The binder, a nanobody, covers a surface of its target, a cyclic nucleotide-binding domain-containing protein, made up of a strand, neighbouring helical segments and loops.

Target sequence: MKSGNFIELTFVVKGELQVEFINVEHVSRIMYVDDKPFIGMLGQAYTRQLTETSMQELTECINLENN

Starting nanobody: QVQLQESGGGLVQPGSSLRLSCAASGFTSDYGFYHWVRQAPGKGPEWVSIISYNGKFKNYATSVKGRFSISRDNPSKTLYLQMNSLRPEDSAVYYCARGKEIIVIGGHVIGSFDYRGQGTQVTVSS

Predicted structure:
């Protein structure tokens, strides 16, 4: 069951995978750095690396069908 | 060497349709976001539409929603903008562009470009 705007994303942190539920509405930046996917969140200056699979899932979910 | 080449512009009457194309070459990676931006004489550039490399994320400026459609053919790496119900205020030079970053502010998508084409002129006039 989809819980509102939340999506399960996998991050790459120092070579290890970390799974988090993320509110899609809090994503403020989406980018590729050296062909690796990163996102930034509202209120945070840094970006976090996603797995390729999680980036694909995020881009499908963040399609702003006028939320 | 990275190149973007727009084509498909022309002079048309109000209510007409046009399909713009953007051929991309020289990229080592498809990852990123592809944009259409337009600029009319005496005005600043206006963002028109965005599509992600995999086609799953699309957005449009409110002035063109429902009339314009962005798409990309992944095998040929060709970006398209289908423009329907054209109006005189759509007259501009249309550029395709690529960037690896987008910013989302207040529900509005703002792109950042590292490459831009030469442009194709669209003129809508009786």
């Amino acid at each position: 069951m989809k819980s509102g705007n939340f999506i399960e994303l996998t991050f790459v942190v120092k070579g290890e995978l970390q799974v988090e539920f993320i509110n899609v509405e809090h994503v403020s930046r989406i980018m590729y750095v050296d062909d690796k996917p990163f996102i930034g969140m509202l209120g945070q200056a840094y970006t976090r690396q996603l797995t390729e699979t999680s980036m694909q899932e995020l881009t499908e979910c963040i399609n702003l069908e006028n939320n | 060497q990275v190149q973007l080449q727009e084509s498909g512009g022309g002079l048309v009457q109000p209510g007409s349709s046009l399909r713009l194309s953007c051929a991309a070459s020289g990229f080592t990676s498809d990852y990123g976001f592809y944009h259409w931006v337009r600029q009319a004489p005496g005005k600043g550039p206006e963002w028109v539409s965005i599509i992600s490399y995999n086609g799953k994320f699309k957005n449009y400026a409110t002035s063109v929603k429902g009339r314009f459609s962005i798409s990309r053919d992944n095998p040929s790496k060709t970006l398209y903008l289908q423009m329907n119900s054209l109006r005189p205020e759509d007259s501009a030079v249309y550029y395709c562009a690529r960037g690896k970053e987008i910013i989302v502010i207040g529900g509005h998508v703002i792109g950042s470009f590292d490459y831009r084409g030469q442009g194709t002129q669209v003129t809508v006039s009786s």

All structures here come from a model, and the effects on binding are predicted from them, not measured. Residues are numbered sequentially along each chain, not by an antibody scheme.

## Step 1: V104I

The starting design has no reliable pose, so the contacts of its CDR3 residue V104 are unknown. Judge V104I: does binding drop?

Prediction: No, it holds steady. The pose remains unsettled, and the start stays the working design.

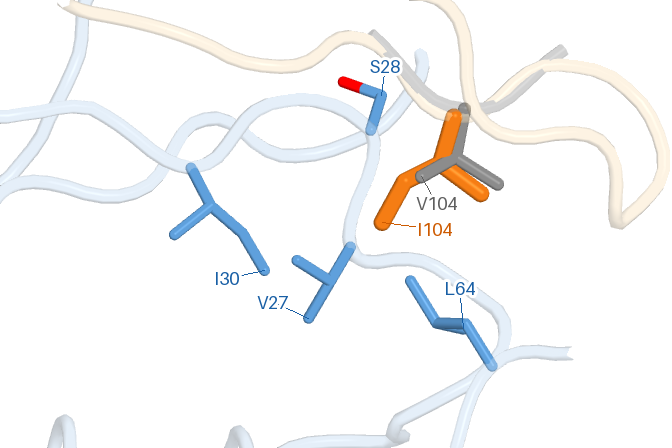
V104I near target V27, S28, I30 and L64, with the old side chain gray, the new one orange and target residues blue. Each close-up shows one of several predicted models, with close polar atoms joined by dashes; the text counts only contacts that most of the models share.

## Step 2: F57V

Binder F57, in CDR2, likewise has no assignable contacts. Should I expect F57V to boost binding?

Prediction: Yes, a boost is likely. A definite pose emerges, with V57 against target helix residues M55, Q56 and T59. The smaller side chain may fit where the ring cannot. The swap is kept.

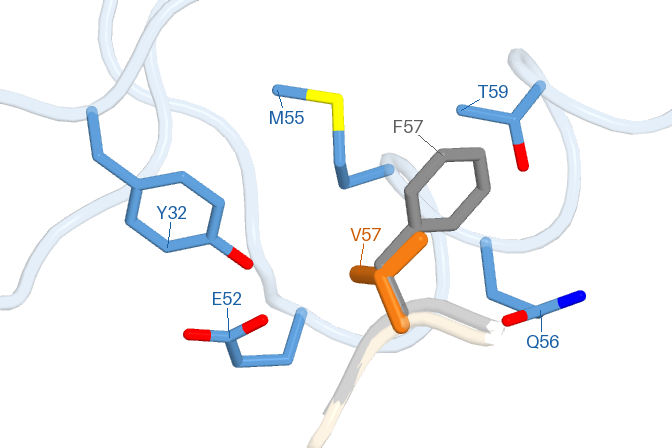
F57V, with the binders superimposed, near target M55, Q56 and T59.

## Step 3: E101S

Binder E101, in CDR3, forms a salt bridge with target R29 and rests on M31. Would E101S disrupt binding?

Prediction: No, binding looks undisturbed. S101 still meets M31, and binder I102 gains contact with target I30. The lost salt bridge seems dispensable, but the swap is not kept.

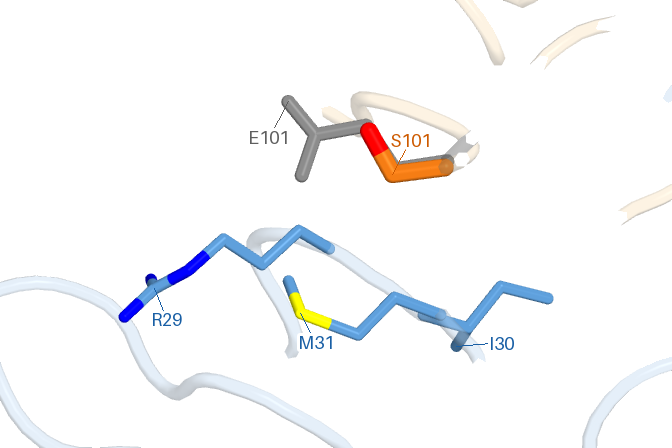
E101S beside target R29, I30 and M31.

## Step 4: S52D

Binder S52, in CDR2, lies against target Y32. Judge S52D: does binding drop?

Prediction: Yes, it drops, and the pose becomes uncertain. Burying a charged carboxylate beside an aromatic ring is probably costly. S52 stays.

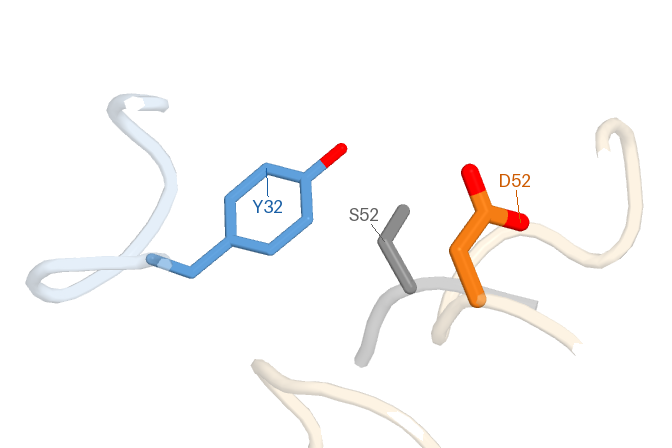
S52D beside target Y32.

## Step 5: Y53M

Binder Y53, in CDR2, touches target Y32 and D35 and hydrogen-bonds to the D34 backbone. Should I expect Y53M to boost binding?

Prediction: No, expect no change. M53 finds no lasting contact, suggesting that the tyrosine's contacts add little here. The working design keeps Y53.

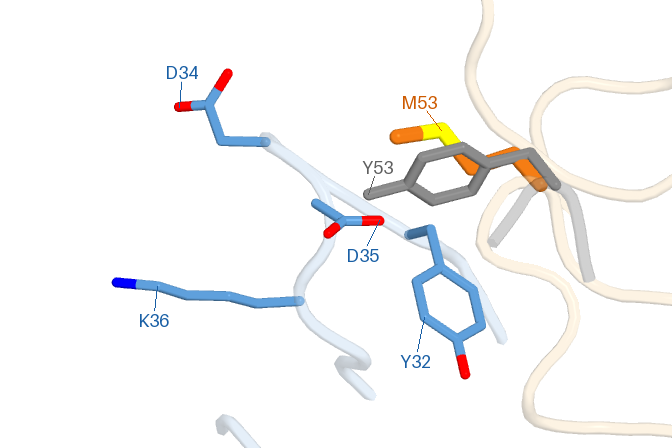
Y53M near target Y32, D34, D35 and K36.

## Step 6: F33S

Binder F33, in CDR1, sits on target strand residues I30, M31 and Y32. Would F33S disrupt binding?

Prediction: Yes, binding is severely disrupted, and no dependable pose remains. A small polar serine presumably cannot replace the ring's broad nonpolar surface. F33 stays.

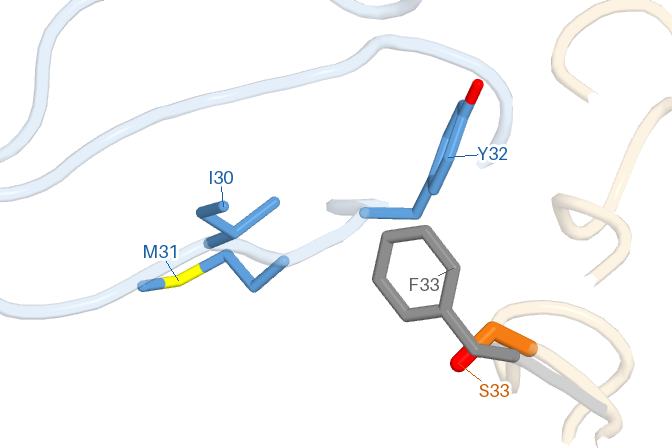
F33S, with the binders superimposed, near target I30, M31 and Y32.

## Step 7: V109I

Binder V109, in CDR3, contacts L64 and N67 at the end of the target chain. Judge V109I: does binding drop?

Prediction: No, it climbs sharply. I109 keeps L64 and forms a backbone hydrogen bond with target N63. Binder I50 and N59 now meet target T59, and N59 hydrogen-bonds to the target's I62 backbone. An extra methyl group cannot hydrogen-bond, so it probably helps by reseating the binder. The swap is kept.

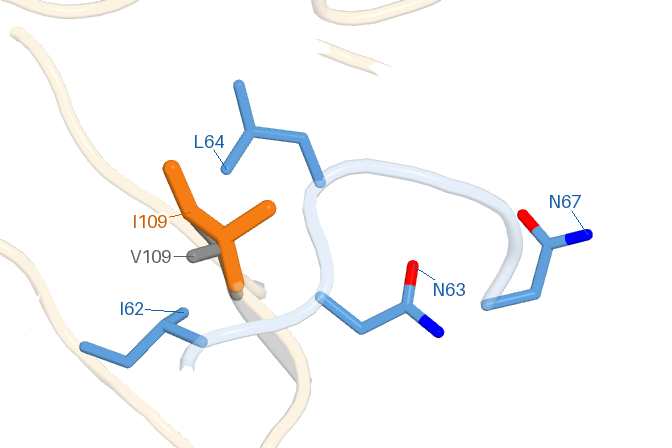
V109I near target I62, N63, L64 and N67.

## Step 8: V104S

Binder V104 now pairs backbone to backbone with target S28 and leans on I62. Should I expect V104S to boost binding?

Prediction: No, expect a steep decline. The backbone bond survives, but S104 leaves I62, and binder Y31 and I50 lose contacts too. Gains elsewhere, including a salt bridge from binder E101 to target R29, do not compensate. Nonpolar packing seems important here, and V104 stays.

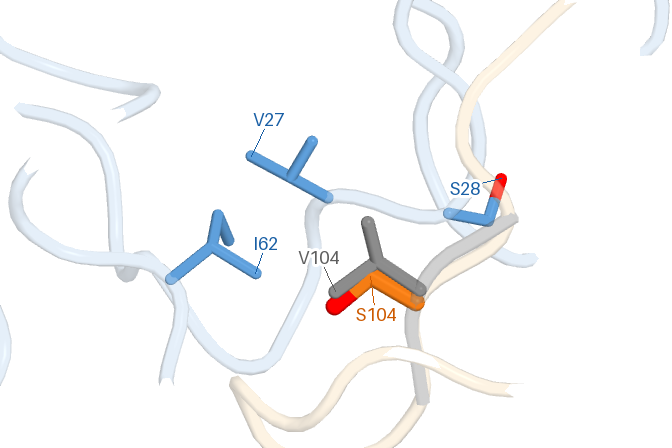
V104S near target V27, S28 and I62.

## Step 9: K100S

Binder K100, in CDR3, only grazes target M31 and Y32. Would K100S disrupt binding?

Prediction: No, binding looks undisturbed. Serine brushes the same residues, so the lysine side chain probably contributes little. The working design is unchanged.

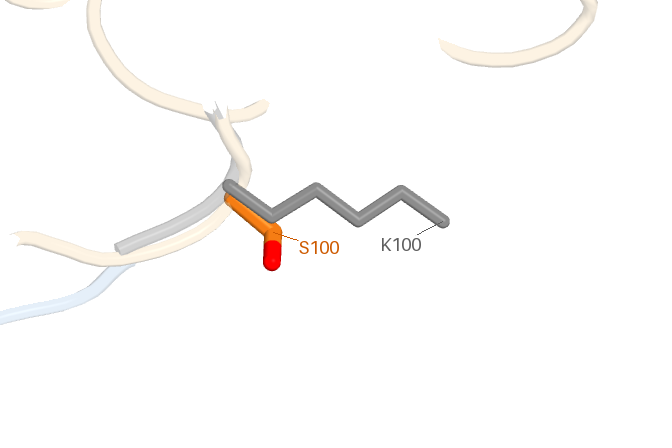
K100S, with no target residue close enough to draw.

## Step 10: V104Q

Binder V104 still has its backbone bond to target S28 and its contact with I62. Judge V104Q: does binding drop?

Prediction: Yes, it drops steeply. Q104 keeps both and adds hydrogen bonds to the target backbone at V24 and V27, yet binder Y31, I50 and N59 lose contacts. As with serine, a polar group seems ill-suited beside I62, and it may shift the binder. V104 stays.

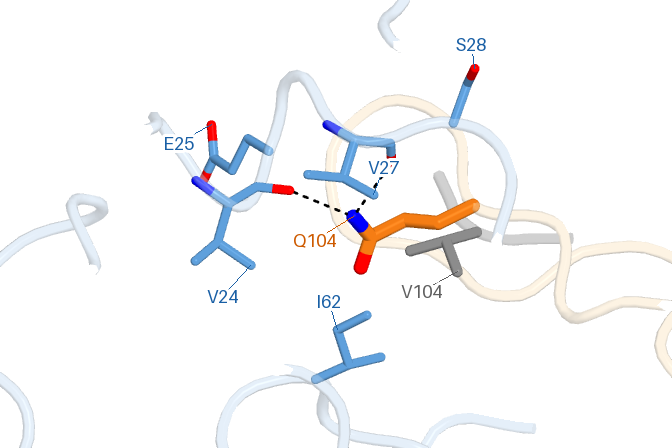
V104Q near target V24, V27, S28 and I62.

## Step 11: G106K

Binder G106, in CDR3, scarcely reaches target E25. Should I expect G106K to boost binding?

Prediction: No, expect no change. Despite the opposite charges, K106 makes only marginal contact with E25 and perhaps stays in solvent. The swap is set aside.

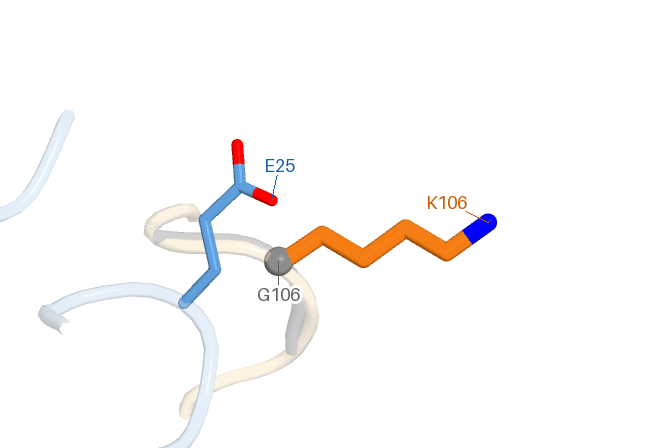
G106K near target E25.

## Step 12: F33G

The ring of binder F33 covers target I30, M31 and Y32. Would F33G disrupt binding?

Prediction: Yes, binding is badly disrupted, and the binder cannot be placed reliably. Together with serine, glycine suggests that this site needs bulk. F33 stays.

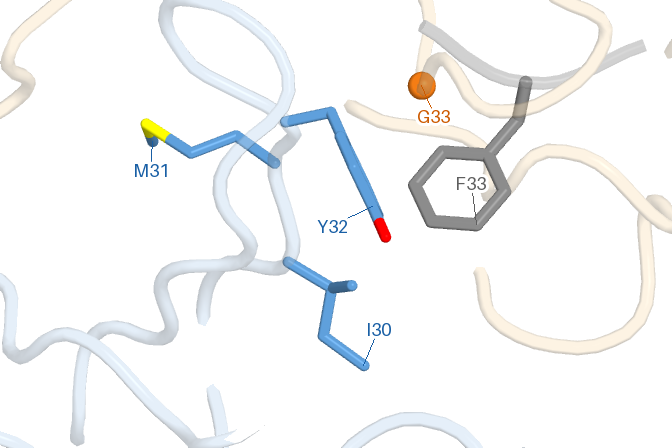
F33G beside target I30, M31 and Y32.

## Step 13: S52L

Binder S52 still rests on target Y32. Judge S52L: does binding drop?

Prediction: No, it climbs. L52 spans target Y32 and Q56. Binder S29, Y31 and F33 gain contacts with target D35, Y32 and M55, respectively, while some others lapse. Leucine plausibly fills the space between strand and helix without aspartate's charge. The swap is kept.

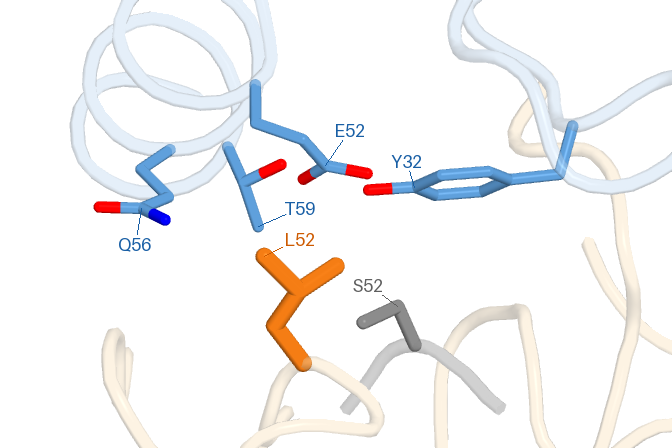
S52L near target Y32, E52, Q56 and T59.

## Step 14: F33W

Binder F33 now touches target I30, Y32, M55 and T59. Should I expect F33W to boost binding?

Prediction: Yes, a boost is likely. W33 covers target I30, M31, Y32 and M55 and hydrogen-bonds to T59. The indole offers a wider face and an NH donor, which probably suit this largely nonpolar patch edged by a hydroxyl. The swap joins the working design.

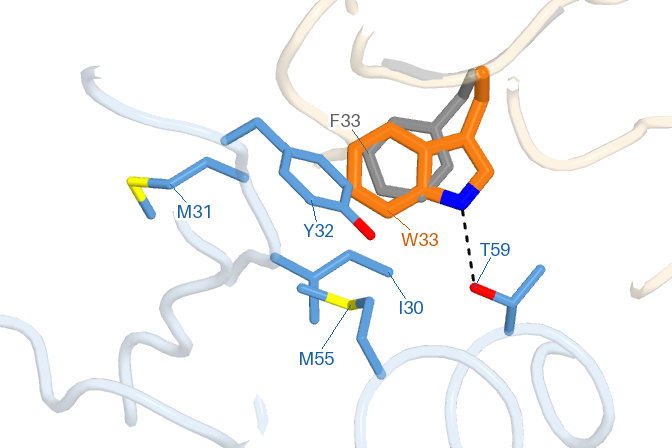
F33W among target I30, M31, Y32, M55 and T59.

## Step 15: V104I

In this working design, binder V104 bonds to the target's S28 backbone and touches I62. Would V104I disrupt binding?

Prediction: No, binding looks undisturbed. I104 keeps both contacts and reaches target I30, while binder T62 loses its packing against target E65. Another branched nonpolar residue appears tolerable but no better, so V104 stays.

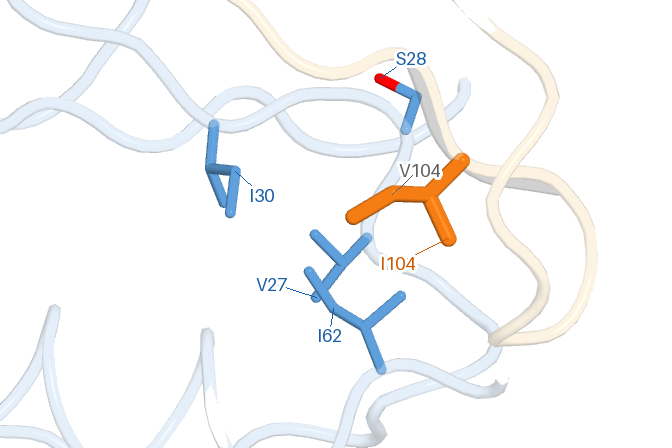
V104I near target V27, S28, I30 and I62.

## Step 16: V57R

Binder V57 nestles against target helix residues Q56, T59 and E60. Judge V57R: does binding drop?

Prediction: Yes, it drops. R57 keeps those contacts and adds a salt bridge with E60, but binder N59 loses its hold on the target's T59 backbone and on L64. Like phenylalanine, arginine may be too large here. V57 stays.

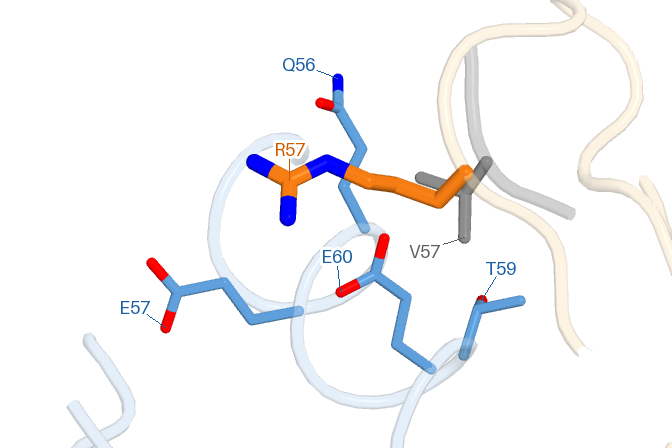
V57R beside target Q56, E57, T59 and E60.

## The resulting design

The best design carries F57V, V109I, S52L and F33W. It is predicted to bind far better than the start, with a confidently modelled interface.

Final sequence: QVQLQESGGGLVQPGSSLRLSCAASGFTSDYGWYHWVRQAPGKGPEWVSIILYNGKVKNYATSVKGRFSISRDNPSKTLYLQMNSLRPEDSAVYYCARGKEIIVIGGHIIGSFDYRGQGTQVTVSS

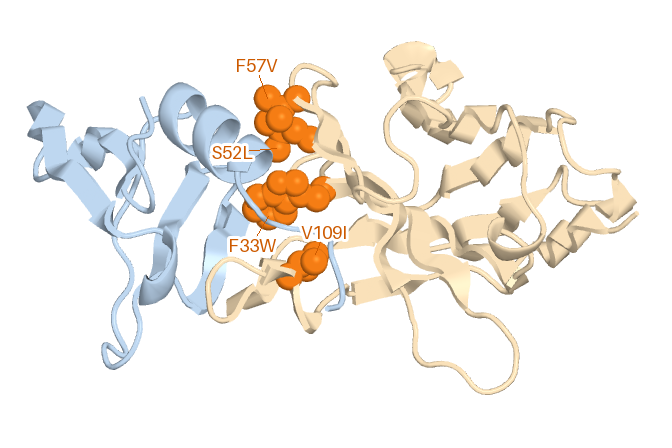
The final complex, with the target pale blue, the binder pale orange and the side chains that differ from the start as orange spheres.

## What does this target want from a binder?

The predictions favor well-fitted, largely nonpolar side chains: a large aromatic at binder position 33, preferably tryptophan, across the target's strand and helix; leucine at 52 between target Y32 and Q56; and a compact valine at 57 against the helix. CDR3 forms backbone hydrogen bonds with target S28, I30, Y32 and N63, and does best with valine or isoleucine at 104 beside target I62 and isoleucine at 109 on target L64.

The swaps tried at binder positions 53, 100, 101 and 106 make little computed difference. The predictions disfavor tiny residues at 33, aspartate at 52, bulky residues at 57 and polar ones at 104, even where a swap adds a salt bridge or hydrogen bonds.